# Mutating a nanobody against an RNA-binding S4 domain protein

The target is an RNA-binding S4 domain-containing protein from Alphaproteobacteria.

Target sequence: MRVDRLLVCLRFARTRSAALSLIETRALRRNRKHVLRGSEQVRIGDVLTIAMGQQVRVIELLSLPERRGPPVEARSHYREVDGSGLDPKGQNTIGASPPVPGVLSGDSEDRF

Starting nanobody, numbered sequentially along the chain: EVQLVESGGGLVQPGGSLRLSCAASGGDASFSAVGWFRQAPGKEREFVAAIDTDEGSIAYADSVKGRFTISADNSKNTAYLQMNSLKPEDTAVYYCAKYGGGGLGDWGQGTLVTVSS

Predicted complex (target, then binder):
């Protein structure tokens, strides 16, 4: 499934243009790598890091949506990942470290 | 920590009905949103229905719309799935899940529904 469509279906973006804007501004990572194209394919189990203003959200895909449904349906396709997906102690933990408050992006190490 | 227990599964003939229950206990057992999912053997888990009582919104998968009804009783921390006009393709393990943190949270263990003559 295309990541730009995914962002719309999960209601992280209202329109495809808004989804592409998130991608173009490097606001989106998949499995710790920046997403560069809206056509990038996503799979169940992928971890997405989404910078939204001053907040960063880290989600794990549990299923792929077929449509942009109501908010309660959109939320059924992912879980929020708290803490770090790179936690050396939690071998099965998925996700990334919490973001630095007030920093959007620009750090090559990027703590998303 | 929240524990979710599904019940009400069983064997039923095509055209029959079952009502599934999902009871939450422990931790933050209150519901604002709950969903039902199912997984047939060899298939991926699929969305069935969800309700958000704070927003007053309900969603159904197209495959169950008009046959299944989701409801919740927040005073009992329990959600229900009324399944009518059951078909063999509805055979699956049914799971409830509480939503949390803006997404899907804790899961139940599942209850088996078998629709067969």
């Amino acid at each position: 499934m295309r990541v730009d469509r995914l962002l719309v279906c999960l209601r992280f973006a209202r329109t495809r243009s808004a989804a592409l804007s998130l991608i173009e501004t490097r606001a989106l990572r998949r499995n710790r790598k920046h997403v560069l194209r809206g056509s990038e394919q996503v799979r169940i189990g992928d971890v997405l890091t989404i910078a939204m203003g001053q907040q960063v959200r880290v989600i794990e895909l549990l299923s792929l949506p077929e449509r942009r449904g109501p908010p309660v349906e959109a939320r059924s396709h992912y879980r929020e990942v708290d803490g770090s997906g790179l936690d050396p102690k939690g071998q099965n933990t998925i996700g990334a470290s919490p973001p630095v408050p007030g920093v959007l992006s620009g750090d090559s190490e990027d703590r998303f | 920590e929240v524990q979710l227990v599904e019940s009400g599964g069983g064997l039923v003939q095509p055209g029959g009905s079952l009502r599934l229950s999902c009871a939450a206990s422990g931790g933050d057992a209150s519901f604002s949103a709950v969903g039902w999912f199912r997984q047939a053997p060899g298939k991926e888990r699929e969305f069935v229905a969800a309700i958000d009582t704070d927003e007053g919104s309900i969603a159904y998968a197209d495959s169950v719309k008009g046959r299944f009804t989701i409801s919740a009783d927040n005073s009992k921390n329990t959600a229900y799935l009324q399944m009518n006009s059951l078909k063999p393709e509805d055979t699956a393990v049914y799971y409830c899940a509480k939503y949390g943190g803006g997404g899907l949270g804790d899961w139940g263990q599942g209850t088996l529904v078998t629709v067969s003559s």

All structures and binding effects here, however plausible, are computed rather than measured.

## 1. L104W

L104W, in CDR3, is predicted to bind worse than the starting design. The original leucine rests against target Leu62 and Ser76, while its backbone hydrogen-bonds to those of target Arg75 and Tyr78. The variant cannot be placed reliably, so its contacts are unknown, but an indole may be too large for a site where the main chains come so close.

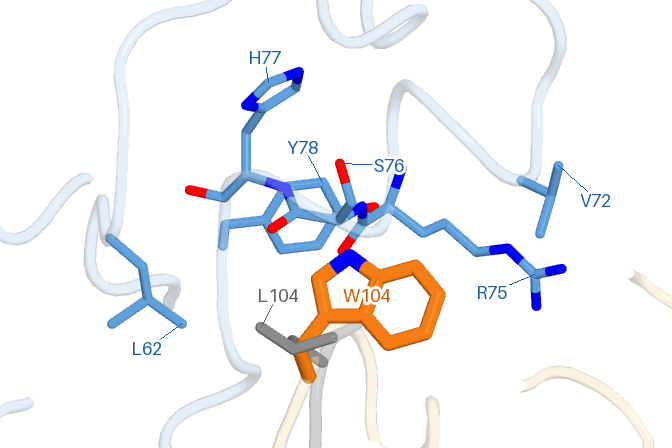
L104W laid onto the earlier pose near target Leu62, Ser76 and Tyr78, with the old side chain gray, the new one orange and target residues blue. These views use one predicted model apiece and draw its polar contacts as dashes; only those that persist from model to model count as bonds in the text.

## 2. S57N and G103S

Together, S57N in CDR2 and G103S in CDR3 are expected to hurt. Binder Ser57 only grazes target Val72, and binder Gly103 brushes target Arg75, Tyr78 and Glu80. The variant has no trustworthy pose, and neither mutation can be blamed individually.

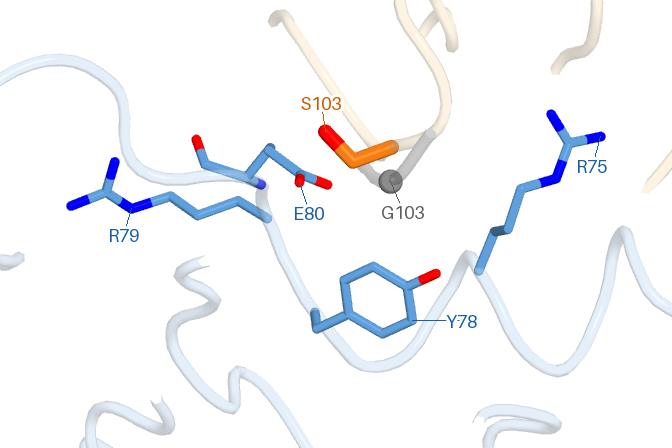
G103S laid onto the earlier pose beside target Arg75, Tyr78, Arg79 and Glu80.

## 3. G102S

G102S, in CDR3, leaves predicted binding about the same. The backbone keeps its hydrogen bond to target Tyr78, and the serine adds bonds to target Arg57 and Glu80. These may do little more than replace bonds to water. The starting design remains the running best.

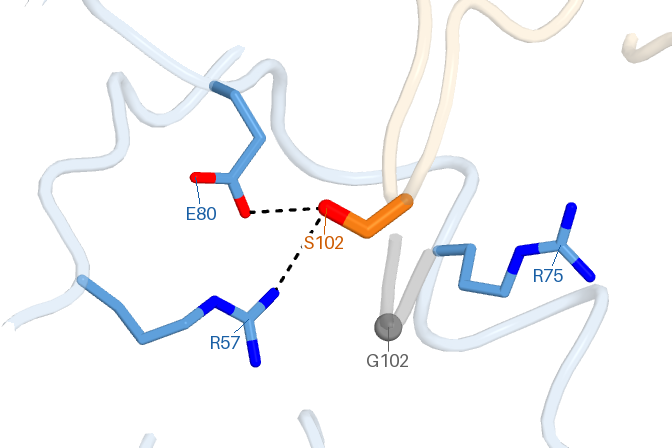
G102S with target Arg57, Arg75 and Glu80.

## 4. E55R

The CDR2 charge reversal E55R is expected to be neutral and is not kept. The glutamate only skims target Pro71 and Arg75, and the arginine finds no lasting partner, so charge seems to matter little at this edge.

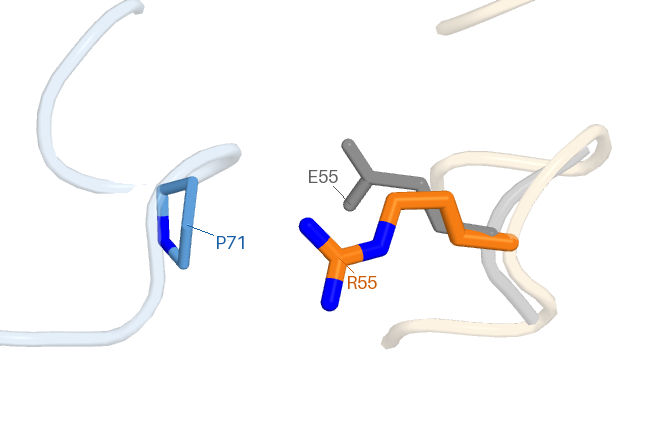
E55R near target Pro71, with the old binder laid onto the new pose.

## 5. G101S

Predicted binding hardly moves with G101S, in CDR3, and the glycine stays. It has no consistent target contact, whereas the serine just reaches target Glu80. The backbone bond between binder Leu104 and target Arg75 disappears at no evident cost.

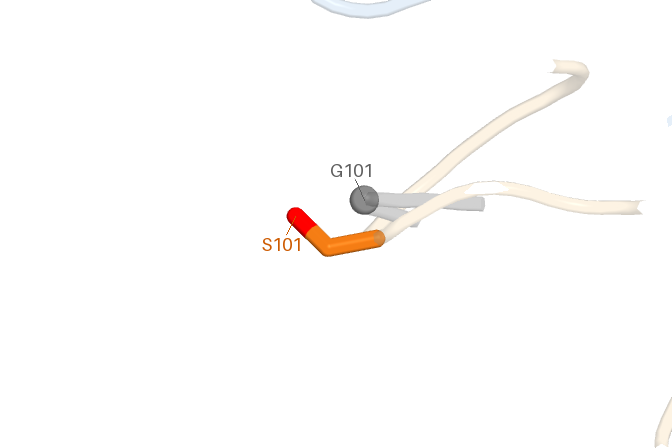
G101S with the old binder laid onto the new pose and no target residue close enough to draw.

## 6. A59M

A59M, in CDR2, is predicted to bind worse. The alanine's methyl group lies against target Pro70 and Glu73, at the start of a helix. Methionine yields no dependable pose, perhaps because there is little room for a longer side chain.

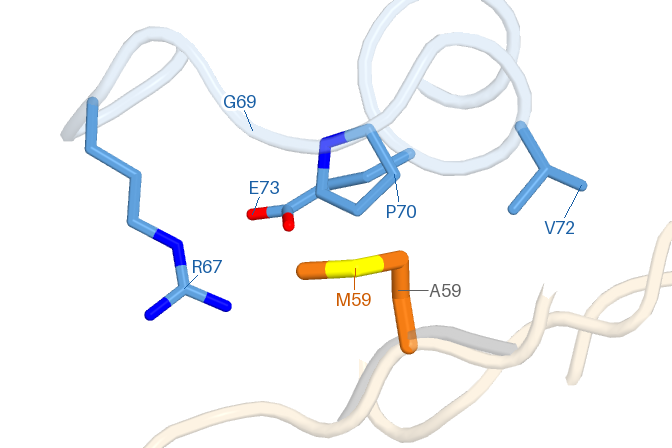
A59M laid onto the earlier pose near target Arg67, Pro70, Val72 and Glu73.

## 7. Y99I and L104V

With the CDR3 pair Y99I and L104V, the nanobody is predicted to bind far better, and this variant becomes the running best. Binder Ile99 retains the tyrosine's packing against target Val72, Arg75 and Ser76, giving up the hydrogen bond to the Val72 backbone. Binder Val104 still meets target Leu62 and Ser76 and now also lies against target Tyr78. It keeps the backbone bond to Tyr78, though not the one to Arg75.

The nanobody also settles differently. The backbone of binder Gly100 bonds to target Arg75, binder Gly102 trades its bond to target Tyr78 for a backbone pairing with target Glu80, and framework Asp62 meets target Glu66. Smaller, β-branched side chains may let CDR3 fit more snugly along the helix and the strand after it, but the credit belongs to the pair.

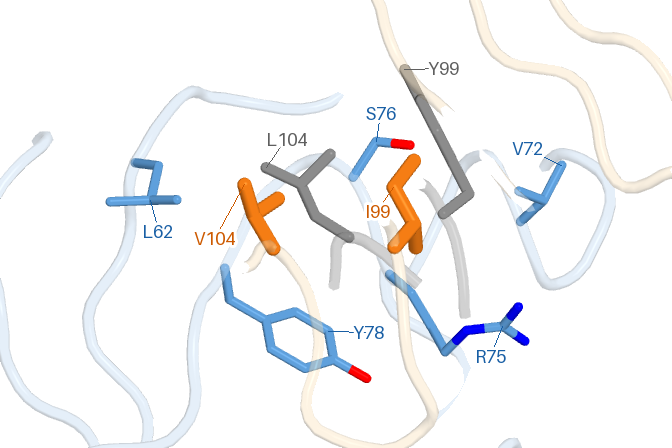
Y99I and L104V against target Leu62, Val72, Arg75, Ser76 and Tyr78.

## 8. G56D

G56D, in CDR2, makes no real difference to predicted binding and is dropped. Neither glycine nor aspartate holds a contact with the target, so the added charge presumably faces solvent.

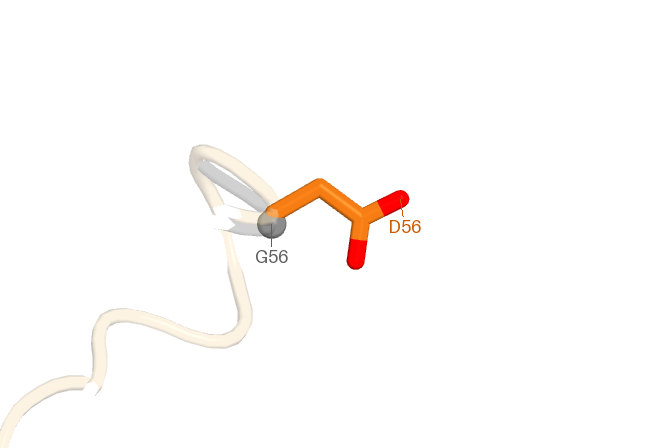
G56D, with no target residue close enough to draw.

## 9. D52I

D52I, in CDR2, is expected to hurt badly. The aspartate touches target Val72 and forms a salt bridge with target Arg75, and isoleucine preserves only the Val72 contact. As the nanobody repositions, binder Phe47 loses target Glu73, binder Ala50 loses target Val72, and binder Tyr60 loses its backbone bond to target Arg67. New framework contacts with target Ile44, Leu62 and Ser63 do not compensate. The salt bridge probably helps hold this side of the interface in register.

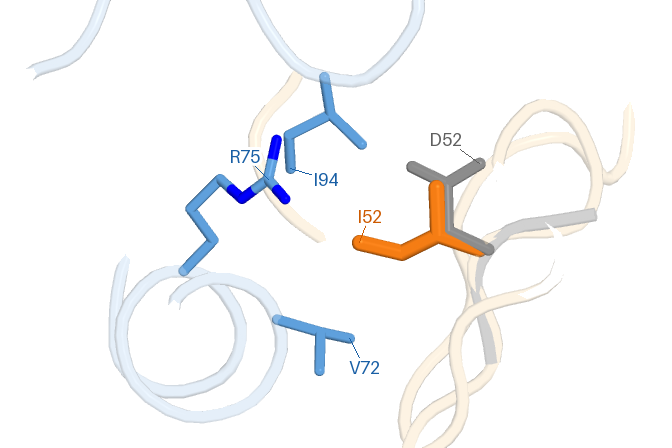
D52I near target Val72, Arg75 and Ile94, with the old binder laid onto the new pose.

## 10. G105S

The CDR3 mutation G105S is expected to help and joins the running best. Neither glycine nor serine engages the target consistently in this comparison. The binding geometry changes, however: framework Arg45 gains a hydrogen bond to the backbone of target Leu62, while binder Gly102 loses its pairing with target Glu80. Serine might restrain a glycine-rich loop, but the contacts alone do not explain the gain.

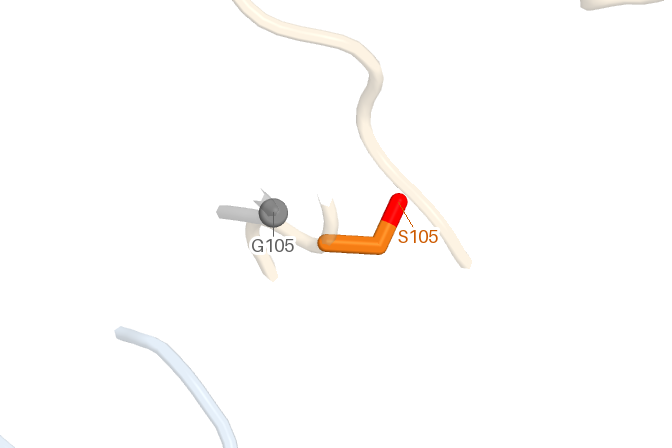
G105S with the old binder laid onto the new pose and no target residue close enough to draw.

## 11. G101K

G101K, in CDR3, is predicted to bind about as well as the running best and is not adopted. Despite some movement of the nanobody, lysine merely brushes target Arg75, as glycine does. Like the earlier serine, it suggests a tolerant position.

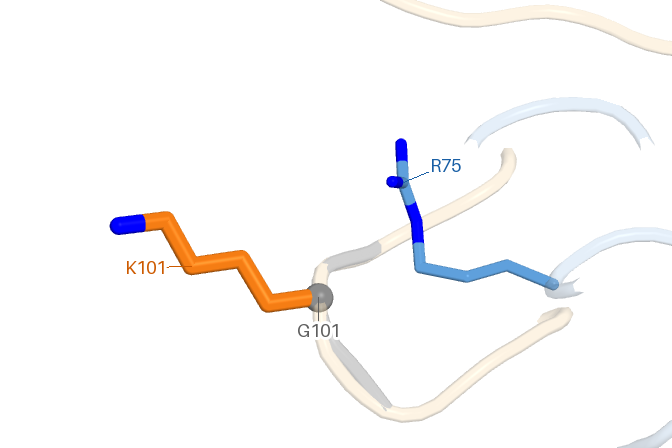
G101K beside target Arg75.

## 12. A59F

With A59F, in CDR2, the nanobody is predicted to bind much worse. The ring keeps the alanine's contacts with target Pro70 and Glu73 and reaches target Val72 too, but its neighbours pay. Binder Phe47 loses target Glu73, binder Ala50 loses target Val72, and the salt bridge from binder Asp52 to target Arg75 breaks. Taken with methionine, this suggests that bulk here wedges the surfaces apart.

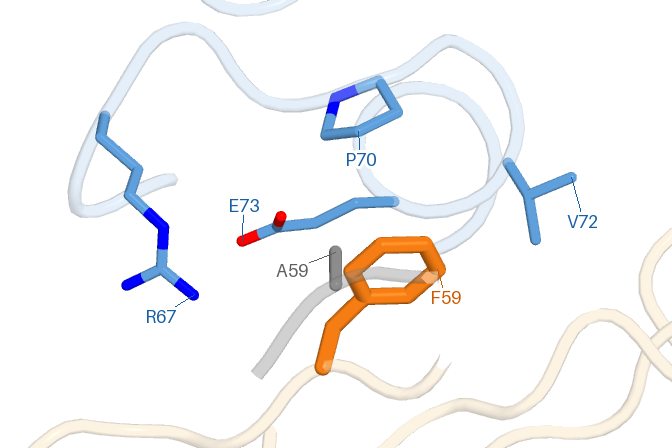
A59F among target Arg67, Pro70, Val72 and Glu73.

## 13. G100S

No appreciable change in binding is predicted for G100S, in CDR3, so glycine is retained. Both residues hydrogen-bond to target Arg75 through the backbone, which plausibly leaves the side chain little to contribute.

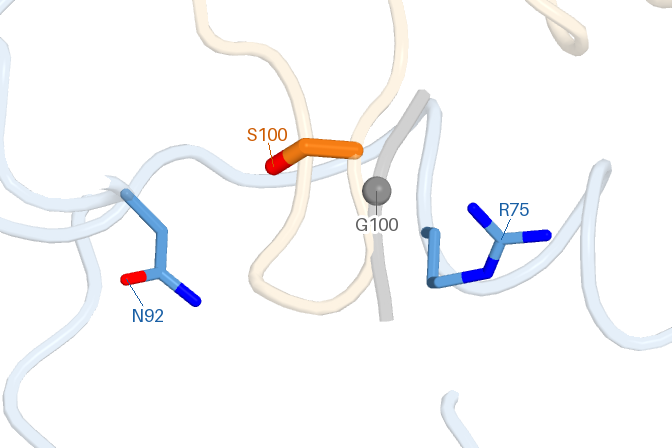
G100S near target Arg75 and Asn92.

## 14. G102Y

G102Y, in CDR3, is predicted to bind better and is carried forward. By now the glycine only skims target Arg57, Tyr78, Arg79 and Glu80, whereas tyrosine lies against Arg57. An aromatic ring suits arginine's flat, charged end, offering a broad surface that the serine tried in an earlier background lacks.

Further away, framework Gln39 meets target Pro101, and binder Ser105 pairs its backbone with that of target Ala96. These contacts with the target's C-terminal loop may share in the gain.

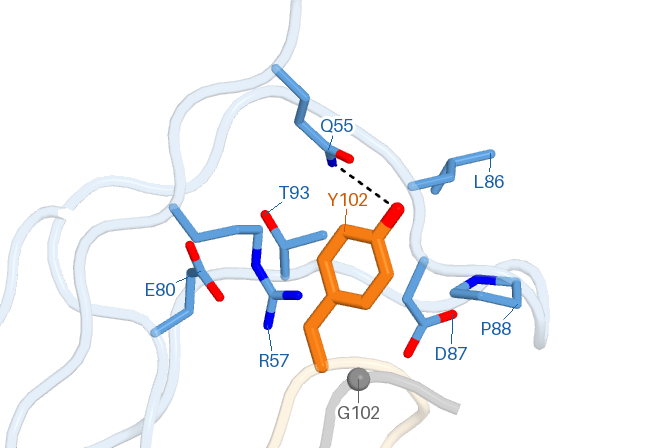
G102Y with target Gln55, Arg57, Glu80 and Pro88.

## 15. D52Y

A large loss of binding is predicted for D52Y, in CDR2. Tyrosine keeps the contact with target Val72 but cannot form the salt bridge to target Arg75, and binder Ala59 comes away from target Pro70. Binder Phe37 gains target Ser63, and binder Val104 gains a backbone bond to target Arg75, to little avail. Both uncharged, bulkier replacements fare poorly, pointing to a need for aspartate's charge and perhaps its small size.

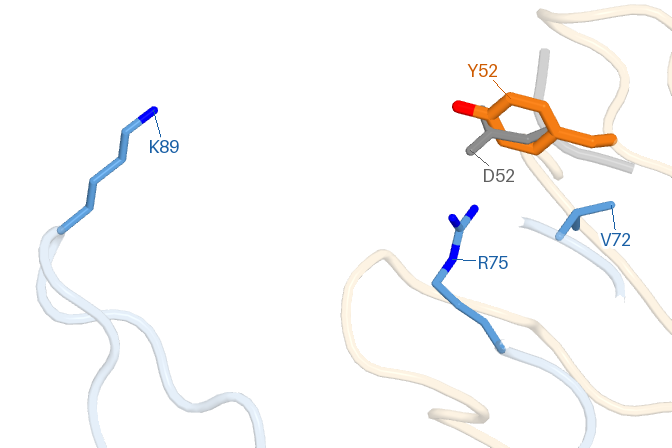
D52Y near target Val72, Arg75 and Lys89.

## 16. V104Q

V104Q, in CDR3, is expected to hurt severely. Glutamine keeps the contact with target Leu62 and the backbone pairing with target Tyr78, but swaps packing against target Ser76 for a hydrogen bond to its backbone. The nanobody moves, separating binder Gln39 from target Pro101 and binder Arg45 from target Leu62 and Pro98. With the tryptophan result, this suggests a site suited to a compact aliphatic side chain.

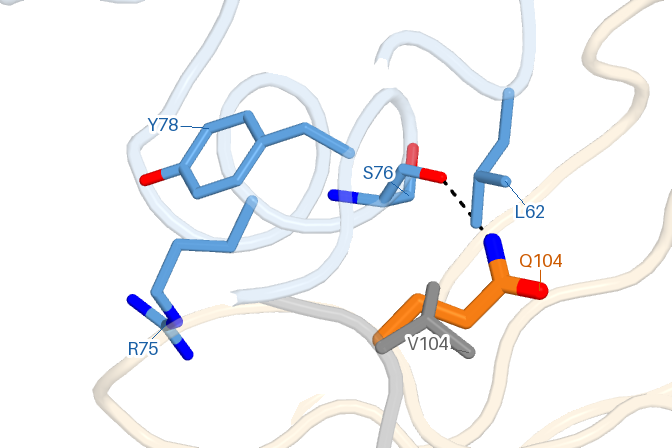
V104Q beside target Leu62, Arg75, Ser76 and Tyr78.

## What this target wants from a binder

The best design overall carries Y99I, G102Y, L104V and G105S. It is predicted to bind far better than the start, with a confidently modelled interface.

Final sequence: EVQLVESGGGLVQPGGSLRLSCAASGGDASFSAVGWFRQAPGKEREFVAAIDTDEGSIAYADSVKGRFTISADNSKNTAYLQMNSLKPEDTAVYYCAKIGGYGVSDWGQGTLVTVSS

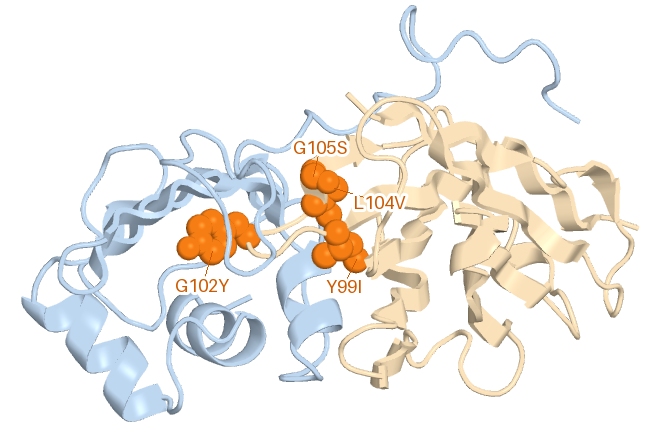
The final complex, with the target pale blue, the binder pale orange and the side chains that differ from the start as orange spheres.

The predictions favor a close fit around the target helix from Pro71 to His77. On the binder, that means Asp52 to pair with target Arg75, a small residue at 59 against target Pro70 and Glu73, and compact hydrophobic side chains at 99 and 104, favored as a pair. Binder Ile99 covers the helix, while Val104 meets target Leu62 and Ser76 and pairs its backbone with target Tyr78. An aromatic residue at binder position 102, facing target Arg57, is also favored, as is serine at 105, apparently for indirect reasons.

The framework carries much of the remaining modelled interface, though it goes unmutated. Binder Phe37 and Phe47 lie against the helix, Asp62 forms a salt bridge with target Arg67, and Gln39, Arg45, Tyr95 and Trp107 meet the target's loop from Ala96 to Pro101.

The mutations tried at binder positions 55, 56, 100 and 101 make little predicted difference. The predictions argue against removing the acid at 52, adding bulk at 59, or putting a large or long polar side chain at 104. A new contact is of little use when it displaces those around it.